# Redesigning a nanobody against a NifU-like protein

The target is a NifU-like protein from the Parcubacteria group: MNIYAQNILNHYQCPRHRGEMPAADASGRELNRSCGDEMTVYVKIKDGLVSAISFTGKGCAISTAAISILSEELIGLSKNEILKMDIDDIRKLLGIEISWRREKCALIGLRALQGALRSLGSDKL

The starting nanobody, numbered sequentially along its chain: QVQLVESGGALVQPGGSLRLSCAASGFSVRGQLTRWYRQAPGKEREWVAGMFRSGILTSYEDSVKGRFTISRDDARNTVYLQMNSLKPEDTAVYYCNVDYDEHYWGQGTQVTVSS

Structure prediction before any mutation:
Amino acid sequence: MNIYAQNILNHYQCPRHRGEMPAADASGRELNRSCGDEMTVYVKIKDGLVSAISFTGKGCAISTAAISILSEELIGLSKNEILKMDIDDIRKLLGIEISWRREKCALIGLRALQGALRSLGSDKL
Amino acid sequence: QVQLVESGGALVQPGGSLRLSCAASGFSVRGQLTRWYRQAPGKEREWVAGMFRSGILTSYEDSVKGRFTISRDDARNTVYLQMNSLKPEDTAVYYCNVDYDEHYWGQGTQVTVSS
Repeated sequence: MNIYAQNILNHYQCPRHRGEMPAADASGRELNRSCGDEMTVYVKIKDGLVSAISFTGKGCAISTAAISILSEELIGLSKNEILKMDIDDIRKLLGIEISWRREKCALIGLRALQGALRSLGSDKL
Repeated sequence: QVQLVESGGALVQPGGSLRLSCAASGFSVRGQLTRWYRQAPGKEREWVAGMFRSGILTSYEDSVKGRFTISRDDARNTVYLQMNSLKPEDTAVYYCNVDYDEHYWGQGTQVTVSS
């Protein structure tokens, strides 16, 4: 098993920061109706920067590994830095090709996170 | 002691290239958010580019995307900014920033793109 597949499996089996977040500053929820995947992502903000990320929900290995990796990777980033992210960033982080059929699955956590960040006050760009 | 030292700023002609360096000491840049900012005279400091914790992902301000490239050499404990196709609007003092346990800043290096 190559190092990327091992990393995905590790994050799927032992997800980082899975759990609800009491007193979160924002949350976002995404549902992929095609496969039934659902994720809610919670965030805390300190001094305009993301200080904590957690998530709940049901996902496949790719969707779970992606948000698990993001929950560690994105601490300290601004809203604007995260809002610029897309599927190519997920491909790079996972180290695998993601077919167009799997793109929504791979993105569900990132989209939930971006939705949470957009819901914060006057935080348009 | 924690220290960031920028270097590589110079006077260049429009269309030219420069590579800025940010040497870190007292801590490792591996695993840290690293960013470049710039400040033109009479303007606020603005974000230019960032490299995420893993070193896999990068992000750029729109006006520099495609022209500037941030990189990190963990073995040399140094962050770089490759600047190509320079424009007079890029004239500024460039600052390295690392978010370790607090925000650390270098002293800045002057980049001037000739008029």

All structures and binding effects described here are computed, and none has been tested at the bench.

## L33R and S54R

The first mutant puts arginines into the nanobody's CDR1 and CDR2 loops, and it ranks far worse than the start. Originally, Leu33 rests against target Gly76 and Leu77, while Ser54 hydrogen-bonds to target Glu73. The mutant has no reliable binding pose. Long, charged side chains may crowd these sites, but neither replacement can be blamed alone. The starting design remains the current lead.

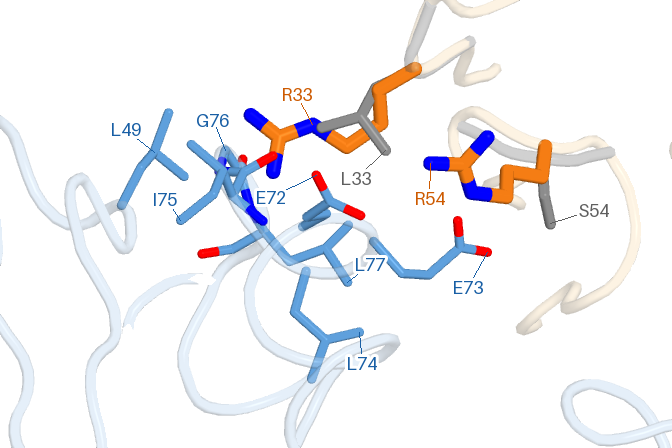
L33R and S54R overlaid on the earlier pose near target Glu73, Gly76 and Leu77, with old side chains gray, new ones orange and target residues blue. Dashes in these pictures mark polar contacts in a single prediction; the text goes by what most predictions agree on, which may be fewer bonds.

## R35Q

With R35Q in CDR1, predicted affinity decreases sharply. Binder Arg35 forms a salt bridge with target Glu81 and a hydrogen bond to the backbone of target Gly76. Glutamine is shorter and neutral, so it cannot supply that salt bridge, which may explain why this mutant cannot be placed confidently.

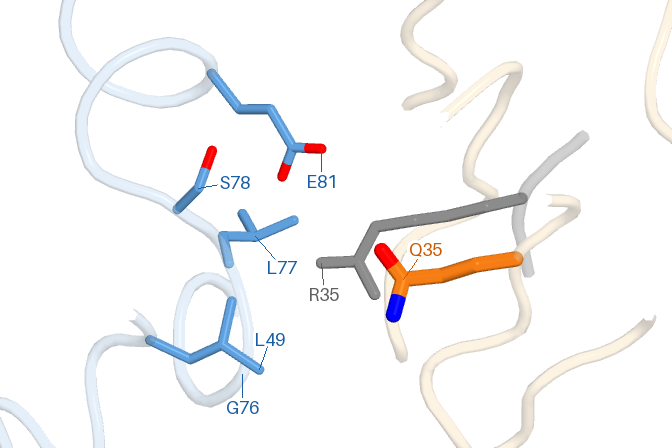
R35Q beside target Gly76 and Glu81.

## F52Q and R53N

Pairing F52Q with R53N in CDR2 makes predicted binding much weaker. In the current lead, Phe52 nestles among target Glu73, Leu74, Leu77 and Met85, and Arg53 hydrogen-bonds to the backbone of target Ile75. Smaller polar amides seem poorly suited to this largely hydrophobic patch, though the mutant's pose is uncertain and the two effects cannot be separated.

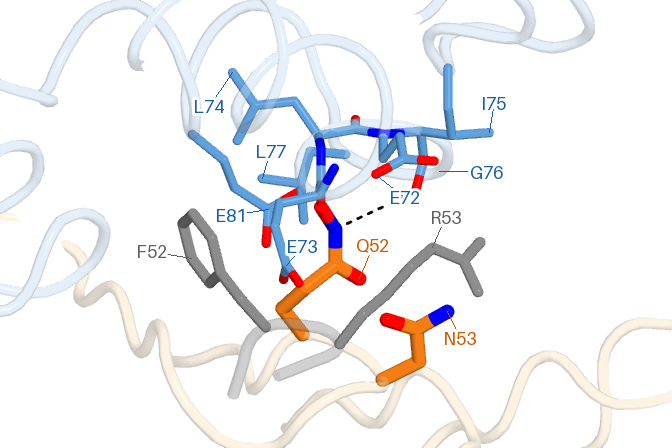
F52Q and R53N near target Glu73, Leu74, Ile75 and Leu77.

## H103F

H103F, in CDR3, leaves predicted affinity about the same. Binder His103 only grazes target Leu49, whereas phenylalanine settles against it. The hydrophobic pairing is chemically sensible but brings no clear gain, so the replacement is not kept.

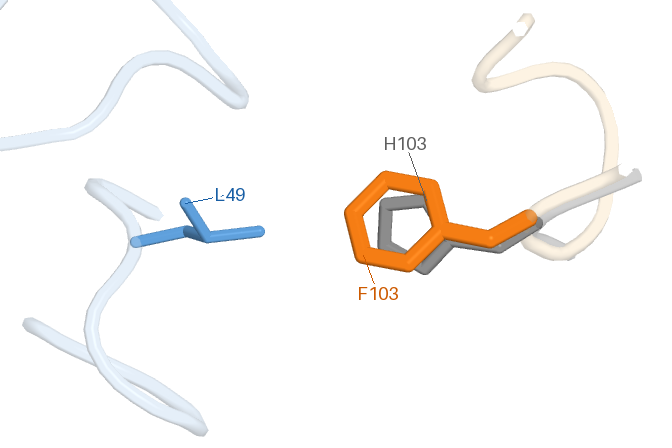
H103F next to target Leu49.

## R53I and L57F

The CDR2 mutant carrying R53I and L57F ranks far worse, with no dependable pose. An isoleucine side chain cannot reproduce arginine's hydrogen bond to target Ile75. Phenylalanine may also be too bulky where binder Leu57 meets target Asp89, Lys92 and Leu93. Either replacement, or both, could be responsible.

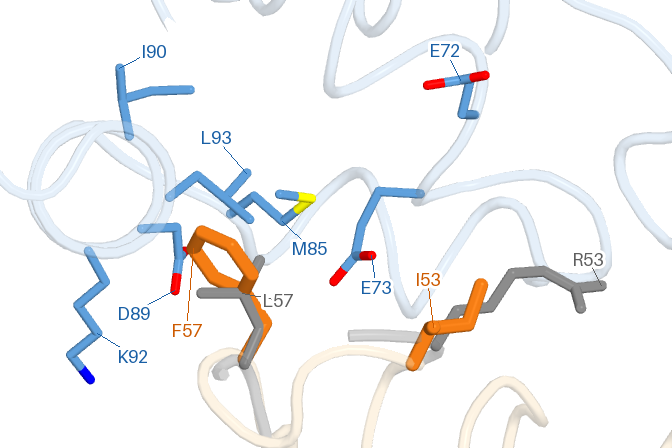
R53I and L57F overlaid on the earlier pose near target Glu73, Asp89, Lys92 and Leu93.

## S28T and L33N

Predicted affinity increases when S28T and L33N enter CDR1 together. Binder position 28 makes no lasting target contact before or after. At position 33, leucine's packing against target Gly76 and Leu77 gives way to a hydrogen bond from asparagine to the backbone of target Ile75.

A small amide plausibly suits this loop's exposed backbone, although the pairing leaves the credit unresolved. Both replacements join the current lead.

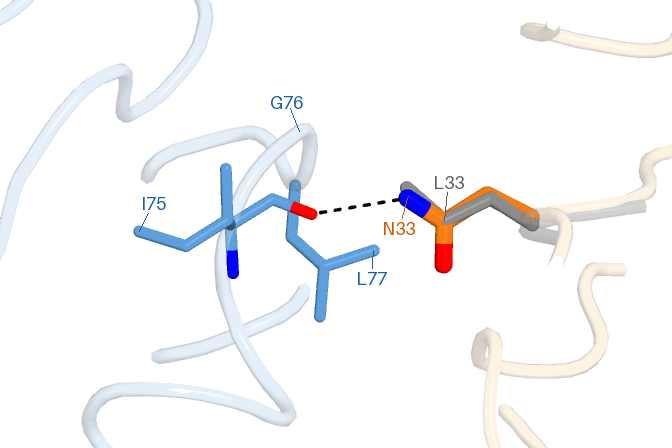
L33N beside target Ile75, Gly76 and Leu77.

## R53K

R53K in CDR2 ranks far worse than the new lead. Binder Arg53 lies against target Glu73 and hydrogen-bonds to the Ile75 backbone, while the lysine mutant has no trustworthy pose. Positive charge alone appears insufficient, perhaps because lysine lacks arginine's broad, flat guanidinium group.

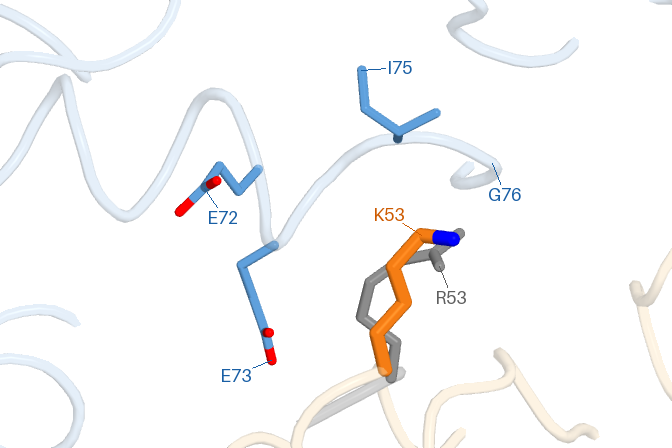
R53K near target Glu72, Glu73 and Ile75.

## S54Y

Predicted binding is far weaker with S54Y in CDR2. Binder Ser54 hydrogen-bonds to target Glu73 through both its backbone and its side chain. Tyrosine carries its hydroxyl at the end of a large ring, probably too far out for this close approach, though there is no reliable pose to confirm that.

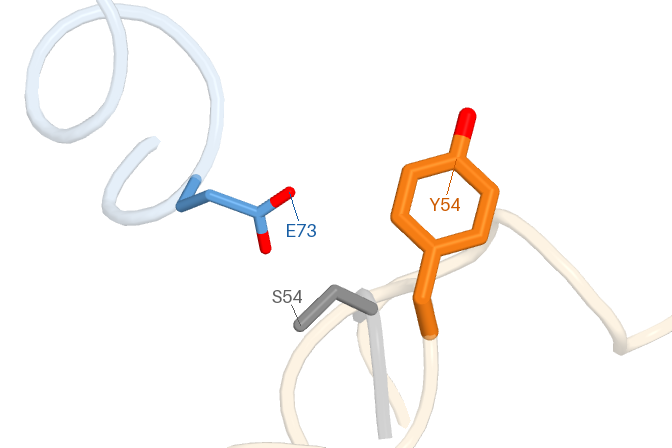
S54Y next to target Glu73.

## R53Y

R53Y places an aromatic ring in CDR2, and predicted affinity decreases steeply. The modeled complex is too uncertain to show what replaces arginine's contacts with target Glu73 and Ile75. A large, flat side chain that can donate a hydrogen bond is apparently not enough here either.

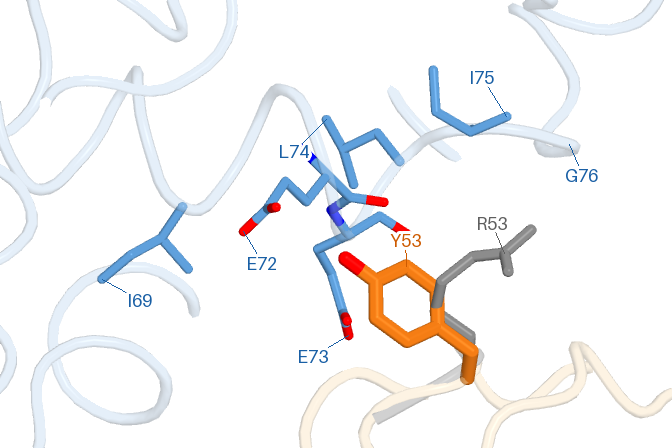
R53Y overlaid on the earlier pose near target Glu72, Glu73 and Ile75.

## D99Y

The CDR3 mutant D99Y ranks better. Binder Asp99 merely brushes target Gly76, but Tyr99 lies against target Asp47 and Leu49 and hydrogen-bonds to Asp47. Tyrosine seems well matched to this mixed surface, offering a ring for packing and a hydroxyl for a polar partner. Removing a negative charge near an acidic residue may also help. D99Y is carried forward.

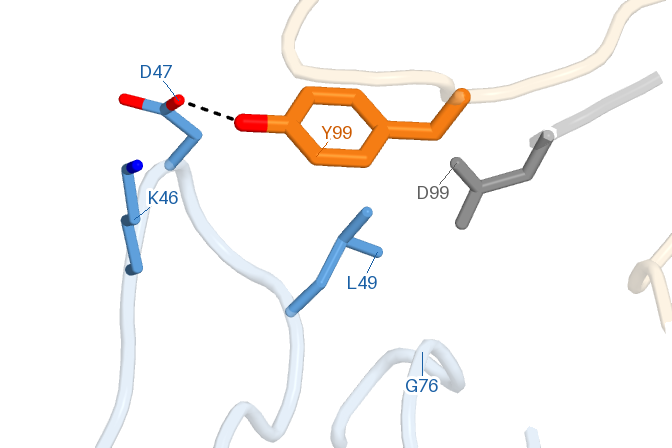
D99Y near target Asp47, Leu49 and Gly76.

## F52L

With F52L in CDR2, predicted binding is much weaker. Leucine still touches target Glu73 and Leu77 but no longer reaches Leu74 or Met85. Nearby, binder Arg53 loses its packing and Ser54 its backbone hydrogen bond with target Glu73, and binder Ile56 leaves target Leu93.

New contacts appear, from binder Asn33, Tyr37 and His103 to target Gly76, Leu125 and Asp47 respectively, but they do not compensate. The phenyl ring probably both fills the hydrophobic patch and seats the surrounding loop.

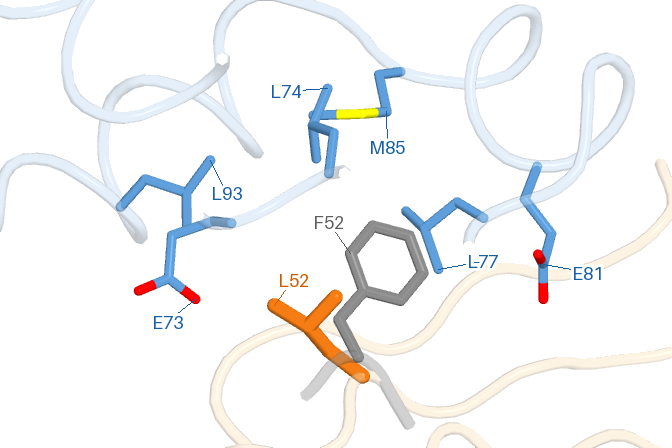
F52L among target Glu73, Leu74, Leu77 and Met85.

## R53S

R53S shortens a CDR2 side chain and ranks far worse. In the current lead, Arg53 leans on target Glu73. Serine is probably too short to do so, and its mutant yields no convincing pose. Taken with lysine and tyrosine, this suggests that arginine's combination of reach, shape and charge matters.

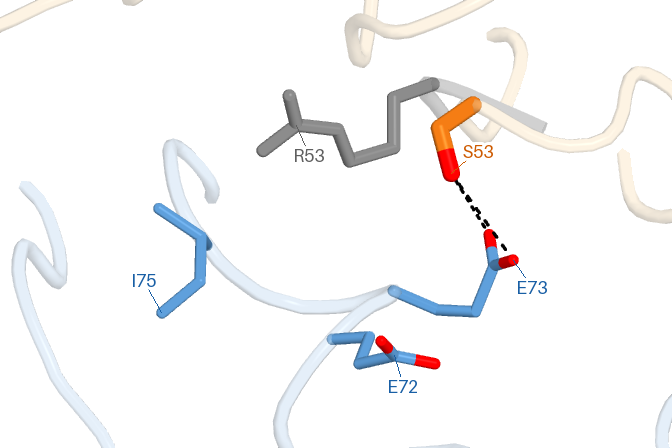
R53S near target Glu72, Glu73 and Ile75.

## H103R

Predicted affinity decreases greatly with H103R in CDR3. Binder His103 has no persistent target contact, whereas arginine reaches target Leu49. Elsewhere, binder Arg53 gains a hydrogen bond to the backbone of target Glu72, and binder Tyr99 meets target Gly76.

However, binder Asn33 and Tyr99 lose their hydrogen bonds to target Ile75 and Asp47, and framework Trp47 parts from target Lys84. A replacement at the edge seems able to unsettle more valuable contacts across the interface.

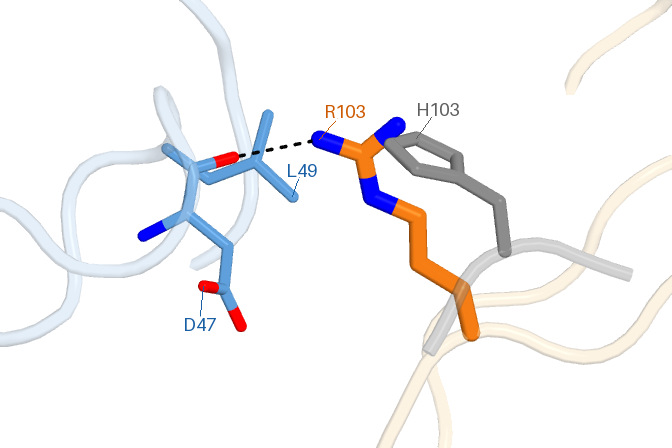
H103R beside target Asp47 and Leu49.

## L57V

L57V trims a CDR2 side chain, and predicted binding is stronger. Valine keeps leucine's contacts with target Asp89 and Leu93 but drops the one with Lys92, while binder Arg53 gains packing against target Ile75. The smaller residue may let the loop sit more comfortably against the target. This mutant becomes the current lead.

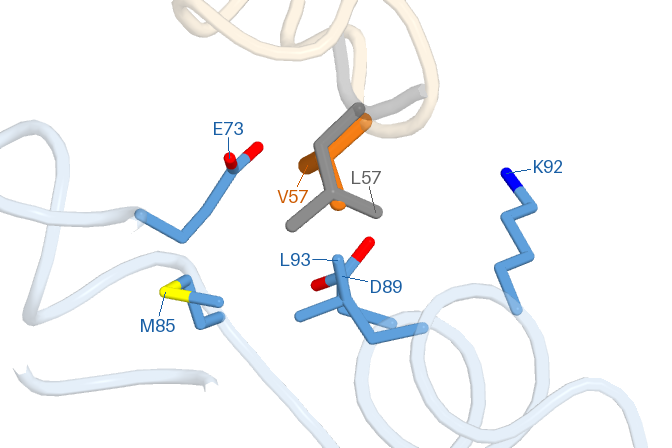
L57V near target Asp89, Lys92 and Leu93.

## D101K

D101K reverses a charge in CDR3 and ranks about the same. Binder Asp101 only skims target Asp47, and lysine forms no stable contact at all. The opposite charges produce no salt bridge in the model, and the current lead keeps Asp101.

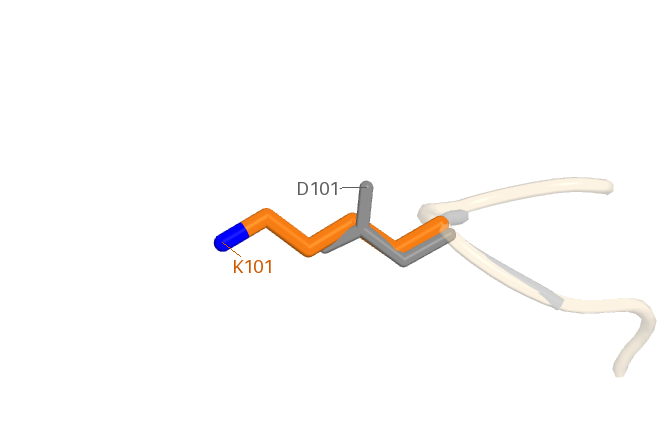
D101K, with no target residue close enough to be drawn.

## R35K

The CDR1 replacement R35K ranks worse. Like arginine, lysine hydrogen-bonds to the backbone of target Gly76 and both packs and forms a salt bridge with Glu81, so the contacts do not explain the decline. The setback is smaller than the earlier one with glutamine, consistent with a role for positive charge.

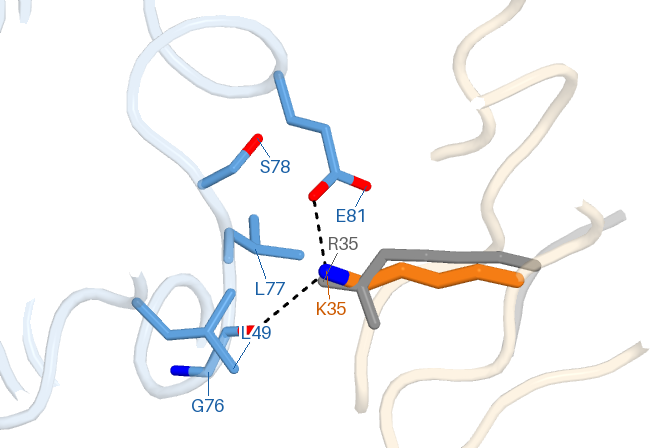
R35K beside target Gly76 and Glu81.

## V57L and Y99L

Combining V57L in CDR2 with Y99L in CDR3 makes predicted binding far weaker. Binder Leu57 regains target Lys92, while Leu99 touches target Gly76 in place of tyrosine's contacts with Asp47 and Leu49. Binder Asn33, Arg35 and Trp47 also lose packing against target Leu77, Glu81 and Lys84 respectively. Each replacement removes an earlier gain, so both may contribute, and neither is kept.

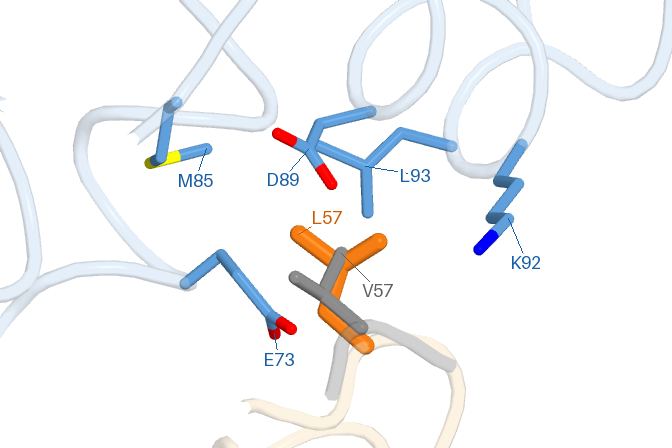
V57L near target Asp89, Lys92 and Leu93.

## The design with S28T, L33N, L57V and D99Y

The best design overall carries S28T, L33N, L57V and D99Y. It ranks far better than the start, and its interface is predicted with confidence.

Its sequence is: QVQLVESGGALVQPGGSLRLSCAASGFTVRGQNTRWYRQAPGKEREWVAGMFRSGIVTSYEDSVKGRFTISRDDARNTVYLQMNSLKPEDTAVYYCNVYYDEHYWGQGTQVTVSS

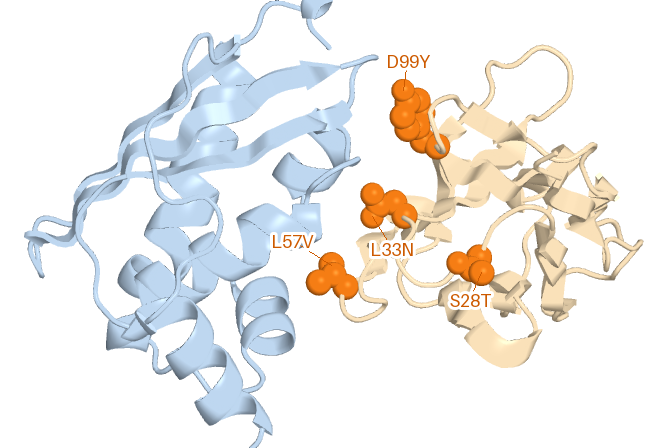
The final complex, with the target pale blue, the binder pale orange and the side chains changed by S28T, L33N, L57V and D99Y as orange spheres.

## What this target wants from a binder

The predictions favor an interface centered on CDR2. Binder position 52 does best with phenylalanine against target Leu74, Leu77 and Met85, position 53 with arginine along target Glu73 and Ile75, and position 54 with a small serine bonding to Glu73. Hydrophobic Ile56 and compact Val57 cover the target helix around Leu93.

Around that core, the models favor polar partners for the target's loop backbone: binder Asn33 (introduced together with Thr28) for Ile75, and Arg35 for Gly76, with its charge paired to target Glu81. Binder Tyr99 extends the interface to target Asp47 and Leu49. Framework Trp47, Tyr60 and Asp62 hold target Lys84, though these positions are never varied.

The predictions argue against replacing binder Arg35 or Arg53, even with lysine, as well as shrinking Phe52, enlarging Ser54 or putting arginine at 103. They favor new contacts at the rim only when the existing packing and hydrogen bonds stay largely intact.